Reading a Nanobody Interface on a Haloferax TRAM Domain Protein, One Variant at a Time

Start with a phenylalanine. It sits on a helix of the target, with a serine beside it and an aspartate and a tyrosine close by, and it gives a binder a greasy, aromatic surface to rest against. What should a binder place there, and what should surround it?

The target is a TRAM domain-containing protein from Haloferax, and the binder is a nanobody, a single antibody domain that grips with three loops, CDR1, CDR2 and CDR3. Every structure and every outcome below is computed; nobody has measured this binding in a laboratory.

Target sequence: MSQIASKNSPDTFTIVNEVNDHGAATLRGDNGSTYHVTSYENSSFRDYLANHHAGDRVRMDIVRAGVRANVWRVSALYPGADE

Starting binder, the first template: QVQLQESGGGLVMTGGSLRLSCAVSGRTSSIALLAWFRQAPGKEREFVSGMIVFSGSTYSADSVKDRFTISRDKTKNTVYLQMNSLKPEDTAVYYCAAATSLRGNLKTLEAQYGYWGQGTQVTVSS

The predicted pose of the binder on its target:
């Protein structure tokens, strides 16, 4: 399997730390990796996450937001958690 | 799978009002966007009005933003388009559309929407 596989399929994340007053949240992927979300392409994405609690699962696309740290931006949402 | 069926089209005089309905069924919990598009004879299909489902936020094309209002009745799984102050240039087939993702700011692009109704004709006469 190529390591440059498309990100068109949504990843599922577990919320570890809920969205705080500065818009930051911590997610965990199914592989155990931790992702710090600090920005959102659309303000509705922040609102969506903010209506979830630690332990909830969400389906999203995230992209690396910077070059130096484990910081990510939400770029797409896929509602409906029947996966 | 999501299924959409429009109704409520018809003939209306310039200056009149009409409300379109769209019955939504299937996997409705996965819908991220609901929107109305329209296509006049000989023209490309164009965005009219839409809604981000989980927030209820709405957005409309500049040409209709003061005259048309999208709304939703979640208990009936029905989306509405209230059209006021109708003009002959509003004559078109109106389509209800749904998307199961919201990507960036692409919510007015036809290609974002994967599910479509069959359309309902609106004719505005002088």
């Amino acid at each position: 399997m190529s390591q440059i596989a498309s990100k068109n399929s949504p990843d599922t994340f577990t919320i570890v730390n809920e969205v705080n007053d500065h818009g930051a949240a911590t997610l965990r992927g199914d592989n155990g990796s931790t992702y710090h979300v600090t920005s959102y392409e659309n303000s509705s994405f922040r609102d969506y996450l903010a209506n979830h609690h630690a332990g909830d699962r969400v389906r999203m696309d995230i992209v690396r937001a910077g070059v130096r740290a484990n910081v990510w931006r939400v770029s797409a949402l896929y509602p409906g958690a029947d996966e | 799978q999501v299924q959409l069926q429009e109704s409520g089209g018809g003939l209306v005089m310039t200056g009149g009002s009409l409300r379109l309905s769209c019955a939504v069924s299937g996997r409705t919990s996965s819908i991220a966007l609901l929107a109305w598009f329209r296509q006049a004879p000989g023209k490309e299909r164009e965005f009219v009005s839409g809604m981000i489902v989980f927030s209820g936020s709405t957005y409309s094309a500049d040409s209709v933003k003061d005259r048309f209002t999208i709304s939703r009745d979640k208990t009936k799984n029905t989306v509405y388009l209230q059209m006021n102050s109708l003009k002959p240039e509003d004559t078109a087939v109106y389509y209800c559309a749904a998307a199961t993702s919201l990507r960036g700011n692409l919510k007015t692009l036809e290609a974002q929407y994967g599910y479509w109704g069959q359309g309902t004709q609106v004719t505005v006469s002088s």

Residues are numbered sequentially along each chain as shown. The opening phenylalanine is the target's F45. Around it lie the target's S44, D47 and Y48 on helices, A76 and L77 on a strand, and E41, N42, Y78 and P79 in loops. In the starting model, binder A32 (CDR1) rests on P79, F54 (CDR2) covers S44, Y48 and L77, and CDR3 supplies the rest. Each variant is compared with the template, the best design up to that point.

1. Two mutations come together, I52H + L102M. Binder I52, in CDR2, only brushes the target's S44. Binder L102, in CDR3, rests on F45 and shares a backbone-to-backbone hydrogen bond with L77. Is I52H + L102M likely to be harmful to binding?
Result: Yes, likely harmful, and by a wide margin; the template stays. The model finds no placement it can trust, so there are no new contacts to read, and the blame can't be divided between the two mutations.

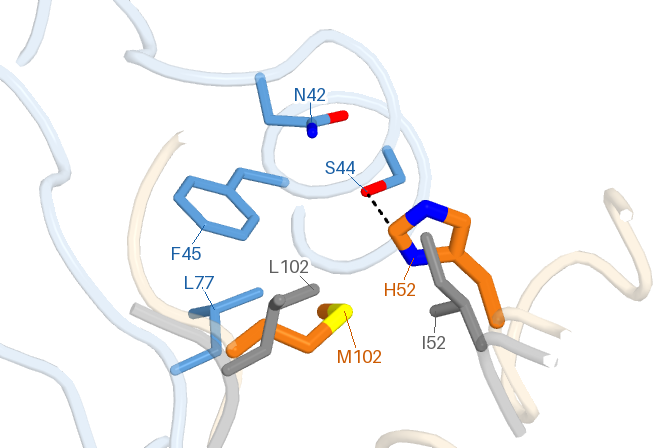
Close-up of I52H + L102M, with the old side chains gray, the new ones orange and the target's N42, S44, F45 and L77 blue. Each close-up shows one of several predicted models, with close polar atoms joined by dashes; the discussion ignores those that don't recur across predictions.

2. Now L102 changes alone, to phenylalanine: L102F. The old leucine lies on F45 and keeps its backbone bond to L77. Is the L102F variant worth synthesizing if my goal is a tighter predicted fit?
Result: Yes, likely worth it; binding is predicted to improve, and F102 joins the template. The new ring covers S44 as well as F45, and the backbone bond to L77 survives. A likely reason is that a larger aromatic side chain offers F45 more greasy surface.

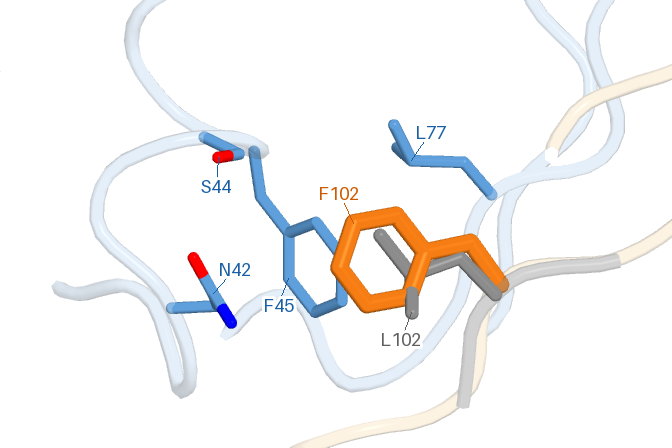
Close-up of L102F near the target's N42, S44, F45 and L77.

3. The next variant is S30G + N105F. Binder S30, in CDR1, lightly touches P79 and G80, while N105, in CDR3, hydrogen-bonds to the target's N42. Gain, loss or no change from S30G + N105F?
Result: Loss, by prediction, so the template is kept. G30 still grazes P79, and F105 now lies against E41, but the bond to N42 is gone. Phenylalanine's side chain can't form such a bond, which may be part of the cost, though S30G changed at the same time.

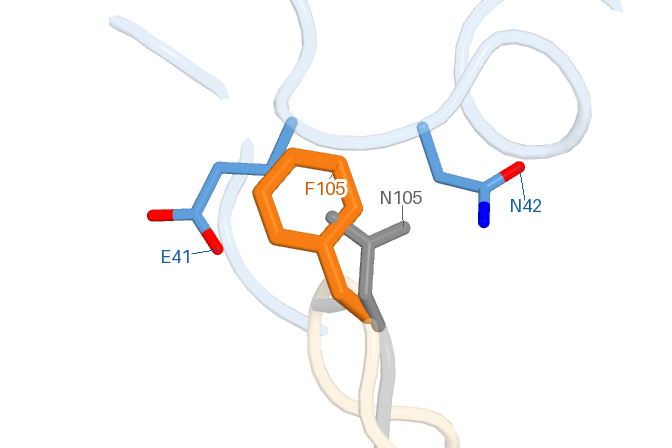
Close-up of N105F near the target's E41 and N42.

4. Here A32L + S57K changes CDR1 and CDR2. A32 rests on the target's P79; S57 has no lasting contact. Is A32L + S57K likely to be harmful to binding?
Result: Yes, likely harmful, and the template stands. Yet the contacts look richer: L32 reaches L77 as well as P79, and K57 forms a salt bridge with D47. The contacts don't explain the predicted loss, and the pair doesn't show which mutation is responsible.

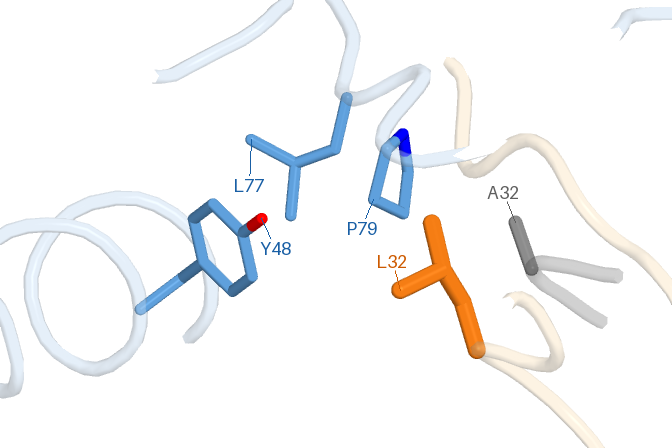
Close-up of A32L near the target's Y48, L77 and P79.

5. One mutation, F54N, in CDR2. The template's F54 covers the target's S44, Y48 and L77. Is the F54N variant worth synthesizing if my goal is stronger predicted binding?
Result: No, it is predicted to bind far worse; the template keeps F54. The model can no longer settle on a reliable pose. Asparagine is smaller and polar, so it probably can't replace the greasy cover that phenylalanine gives to Y48 and L77.

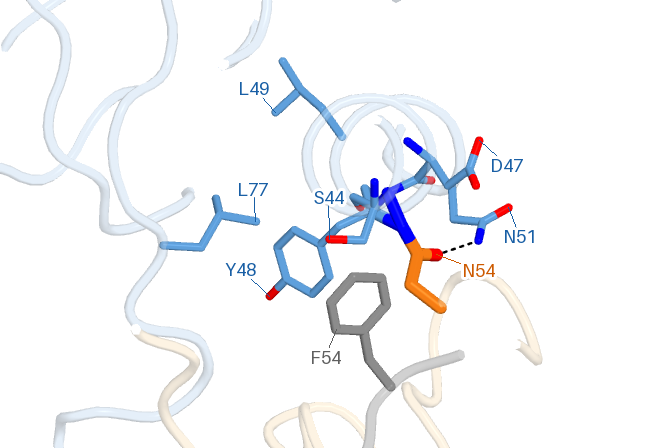
Close-up of F54N near the target's S44, D47, Y48, L49, N51 and L77.

6. Three mutations, S55N + S57K + R103I. In CDR2, S55 and S57 have no lasting contacts. In CDR3, R103 does a lot: a salt bridge with the target's D61, a hydrogen bond to Y78 and packing against A76. Gain, loss or no change from S55N + S57K + R103I?
Result: No change is predicted, and the template is kept. I103 holds A76 but gives up D61 and Y78, and F54 loses L77. In exchange, N55 grazes D47 and K57 forms a salt bridge with it. Perhaps the new charge pairing offsets the one given up.

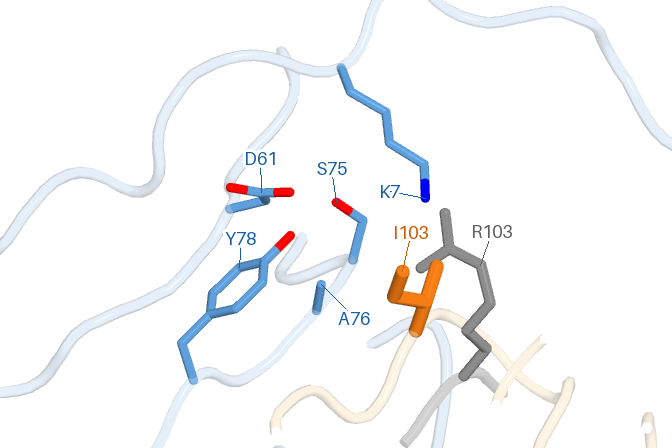
Close-up of R103I near the target's K7, D61, S75, A76 and Y78.

7. Another trio, S30T + S101Y + R103L. S30 brushes P79 and G80, S101 (CDR3) rests on Y78, and R103 still has its ties to D61, Y78 and A76. Is S30T + S101Y + R103L likely to be harmful to binding?
Result: Yes, likely harmful; the template is unchanged. T30 and Y101 touch what their predecessors touched, while L103 only grazes F45, S75 and A76. Losing the arginine's polar ties is a tempting reason, but the previous variant lost them too and held level, so the cause stays open.

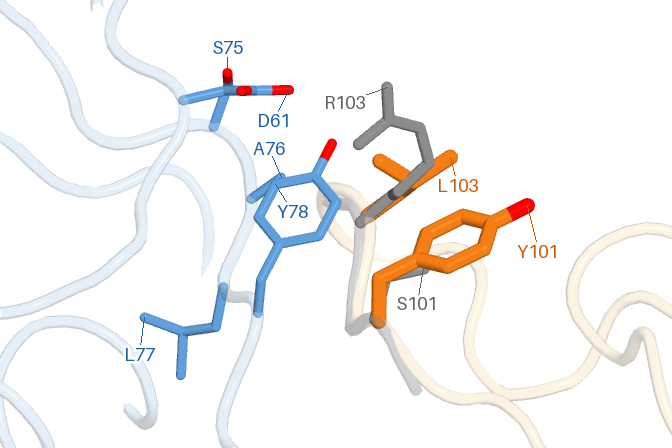
Close-up of R103L + S101Y near the target's D61, S75, A76, L77 and Y78.

8. Back to the center of CDR3 with a single mutation, F102R. The template's F102 lies over the target's S44 and F45, with its backbone bonded to L77. Is the F102R variant worth synthesizing if my goal is a better predicted affinity?
Result: No, it is predicted to bind far worse, and F102 stays. No dependable pose emerges. A charged side chain is a poor match for aromatic F45, which is the likeliest reason.

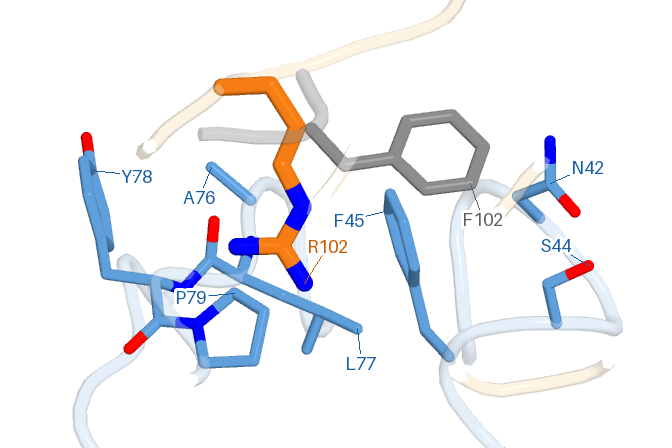
Close-up of F102R, laid onto the earlier design's pose, near the target's N42, S44, F45, A76, L77, Y78 and P79.

9. Consider R103I + K107Q, both in CDR3. R103 has its salt bridge with D61, its bond to Y78 and its packing on A76; K107 has no lasting contact. Gain, loss or no change from R103I + K107Q?
Result: Gain, by prediction, and the template now carries I103 and Q107. I103 keeps only A76, and Q107 just reaches N42. On paper more contact is lost than won, so the contacts don't explain the improvement, and neither mutation can claim it alone.

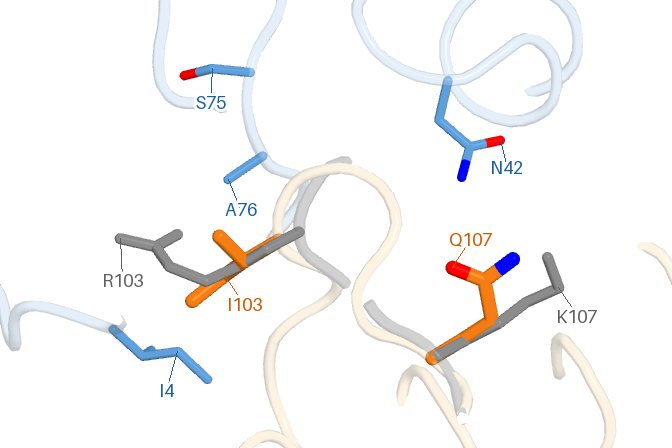
Close-up of R103I + K107Q, with the old binder laid onto the new pose, near the target's I4, N42, S75 and A76.

10. The trio V53A + S57K + L106R spans CDR2 and CDR3. V53 and S57 have no lasting contacts, whereas L106 rests on the target's I4. Is V53A + S57K + L106R likely to be harmful to binding?
Result: No, likely beneficial; the template takes on A53, K57 and R106. Surprisingly, none of the three new residues makes a steady contact, and N105 no longer packs on N42. The interface offers no explanation, and the credit can't be assigned.

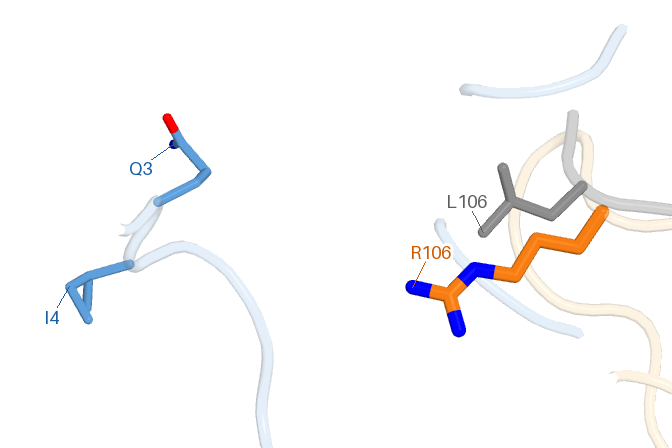
Close-up of L106R near the target's Q3 and I4.

11. Next, I31V + T100W + S101M. I31 (CDR1) brushes P79, T100 (CDR3) lightly touches L77, Y78 and P79, and S101 rests on Y78. Is this triple variant worth synthesizing if my goal is a tighter predicted fit?
Result: No, binding is predicted to weaken; the template holds. W100 now lies on the target's Q3, M101 covers Q3 and Y78, and V31 loses its light touch on P79. Trading greasy neighbors for polar Q3 may suit tryptophan poorly, but the three mutations can't be separated.

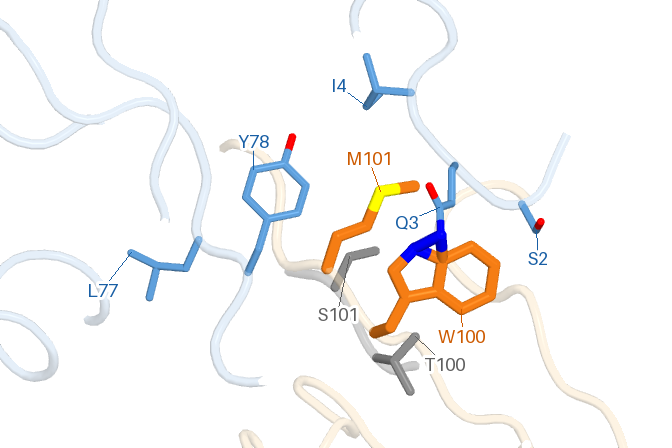
Close-up of T100W + S101M near the target's S2, Q3, I4, L77 and Y78.

12. F54 changes again, this time to a larger aromatic: F54W. In the current template F54 covers S44, D47 and Y48. Gain, loss or no change from F54W?
Result: No change is predicted, so F54 remains. W54 covers S44, Y48, L77 and P79 and hydrogen-bonds to the backbone of S44, and I52 now packs on S44. Against that, W54 leaves D47, and F102 lets go of S44. The gains and losses may simply cancel.

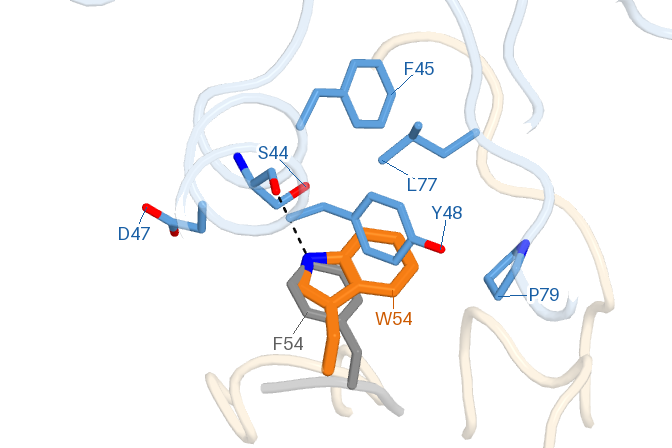
Close-up of F54W near the target's S44, F45, D47, Y48, L77 and P79.

13. A single mutation nearby, I52Y. The template's I52 only brushes S44. Is I52Y likely to be harmful to binding?
Result: Yes, likely harmful, and strongly so; I52 stays. Y52 itself packs on S44, S55 meets D47, and K57 forms a salt bridge with D47. But F54 loses D47, F102 loses S44, and G104's backbone loses its hydrogen bond to N42. The bulkier side chain probably disturbs better-placed neighbors.

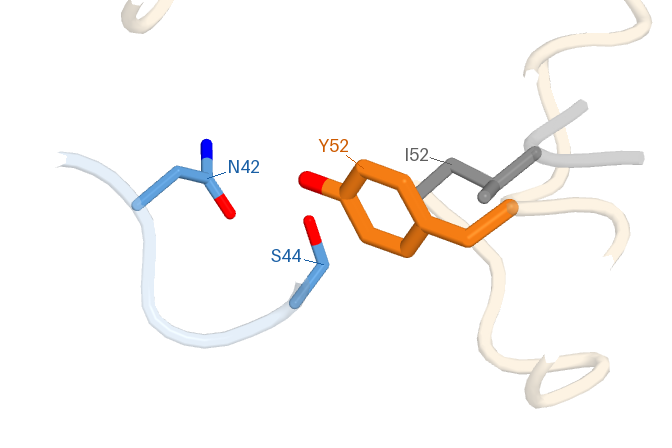
Close-up of I52Y near the target's N42 and S44.

14. Three CDR3 mutations, F102M + I103R + Q107P. F102 covers N42, S44 and F45 and bonds to L77 through its backbone; I103 packs on A76; Q107 grazes N42. Is this variant worth synthesizing if my goal is stronger predicted binding?
Result: No, a loss of binding is predicted, and the template is unchanged. R103 recovers D61 and Y78 while keeping A76. M102 keeps its backbone bond but loses S44, F54 loses D47, N105 loses its bond to the backbone of E41, and P107 touches nothing steadily. Methionine's lack of an aromatic ring may contribute, though the trio hides each share.

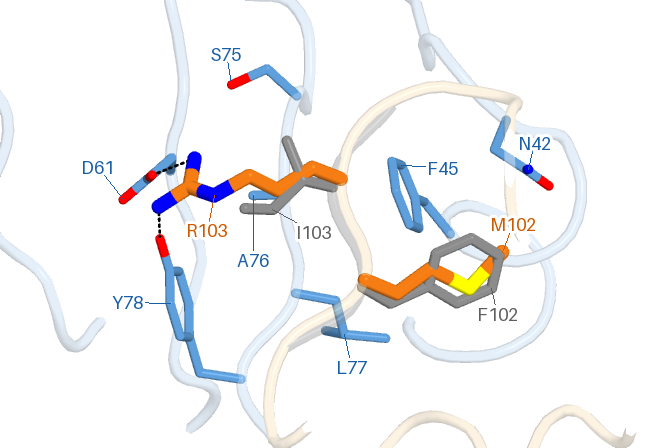
Close-up of F102M + I103R near the target's N42, F45, D61, S75, A76, L77 and Y78.

15. Now S30I + S101Y + F102W. S30 brushes P79 and G80, S101 rests on Y78, and F102 covers N42, S44 and F45. Gain, loss or no change from S30I + S101Y + F102W?
Result: No change is predicted; the template stays. W102 keeps every contact F102 had, including the backbone bond, and Y101 stays on Y78. I30 also grazes E83, while I103 slips off A76. Another aromatic at 102 appears to do much the same job.

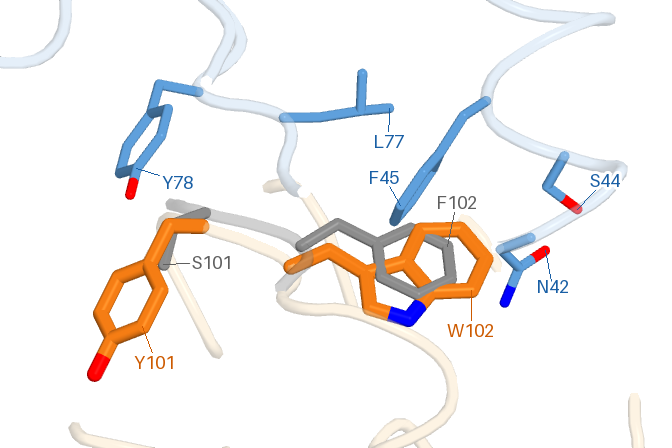
Close-up of F102W + S101Y near the target's N42, S44, F45, L77 and Y78.

16. This variant puts a charge at the rim: S29E, in CDR1. The old serine lightly touches P79 and G80. Is S29E likely to be harmful to binding?
Result: No, likely neutral, and S29 is kept. E29 sits near the target's E83, where like charges should repel, but binder R27 gains a salt bridge with E83. The two effects may balance.

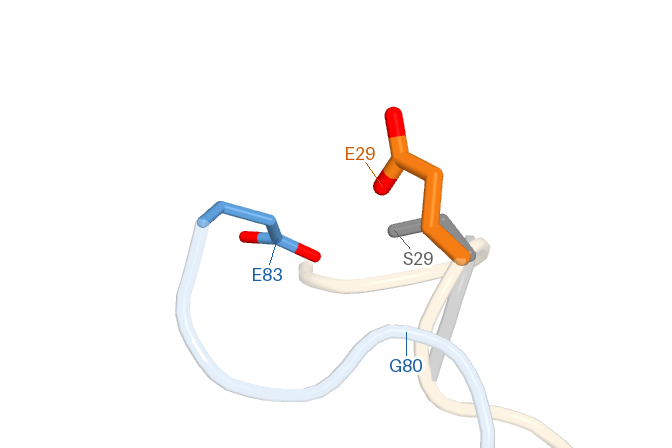
Close-up of S29E near the target's G80 and E83.

The best design is therefore the template from paragraph 10, carrying V53A, S57K, L102F, R103I, L106R and K107Q. It is predicted to bind far better than the starting binder.

Final binder: QVQLQESGGGLVMTGGSLRLSCAVSGRTSSIALLAWFRQAPGKEREFVSGMIAFSGKTYSADSVKDRFTISRDKTKNTVYLQMNSLKPEDTAVYYCAAATSFIGNRQTLEAQYGYWGQGTQVTVSS

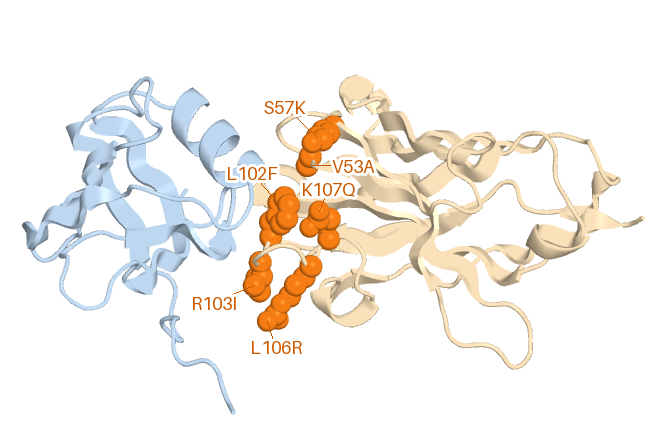
The whole final complex, with the target pale blue, the binder pale orange and the side chains that differ from the start shown as orange spheres.

What does this target want from a binder? The predictions most clearly favor an aromatic side chain at 102, over F45. Phenylalanine improved on leucine by itself, arginine was far worse, and tryptophan held level in company. Methionine appeared only in losing combinations. Position 54 also favors an aromatic: phenylalanine and tryptophan look equivalent, while asparagine fares badly.

Position 52 favors isoleucine. Tyrosine was much worse alone, and histidine failed alongside L102M. Alanine at 32 suits P79, although leucine was tested only with S57K. At 103, isoleucine against A76 belongs to the best design, but its own effect was never isolated. Asparagine at 105 serves the polar corner of E41 and N42, and its replacement lost ground only in a pair. G104 was never changed; its backbone bonds to N42 and S75 are worth preserving.

The changes at 53, 57, 106 and 107 came with gains that contacts can't explain, so keep them as a set rather than as rules. Above all, the predictions advise against charge at 102, a small polar side chain at 54 and extra bulk at 52. They also warn against judging a variant by its new contacts alone.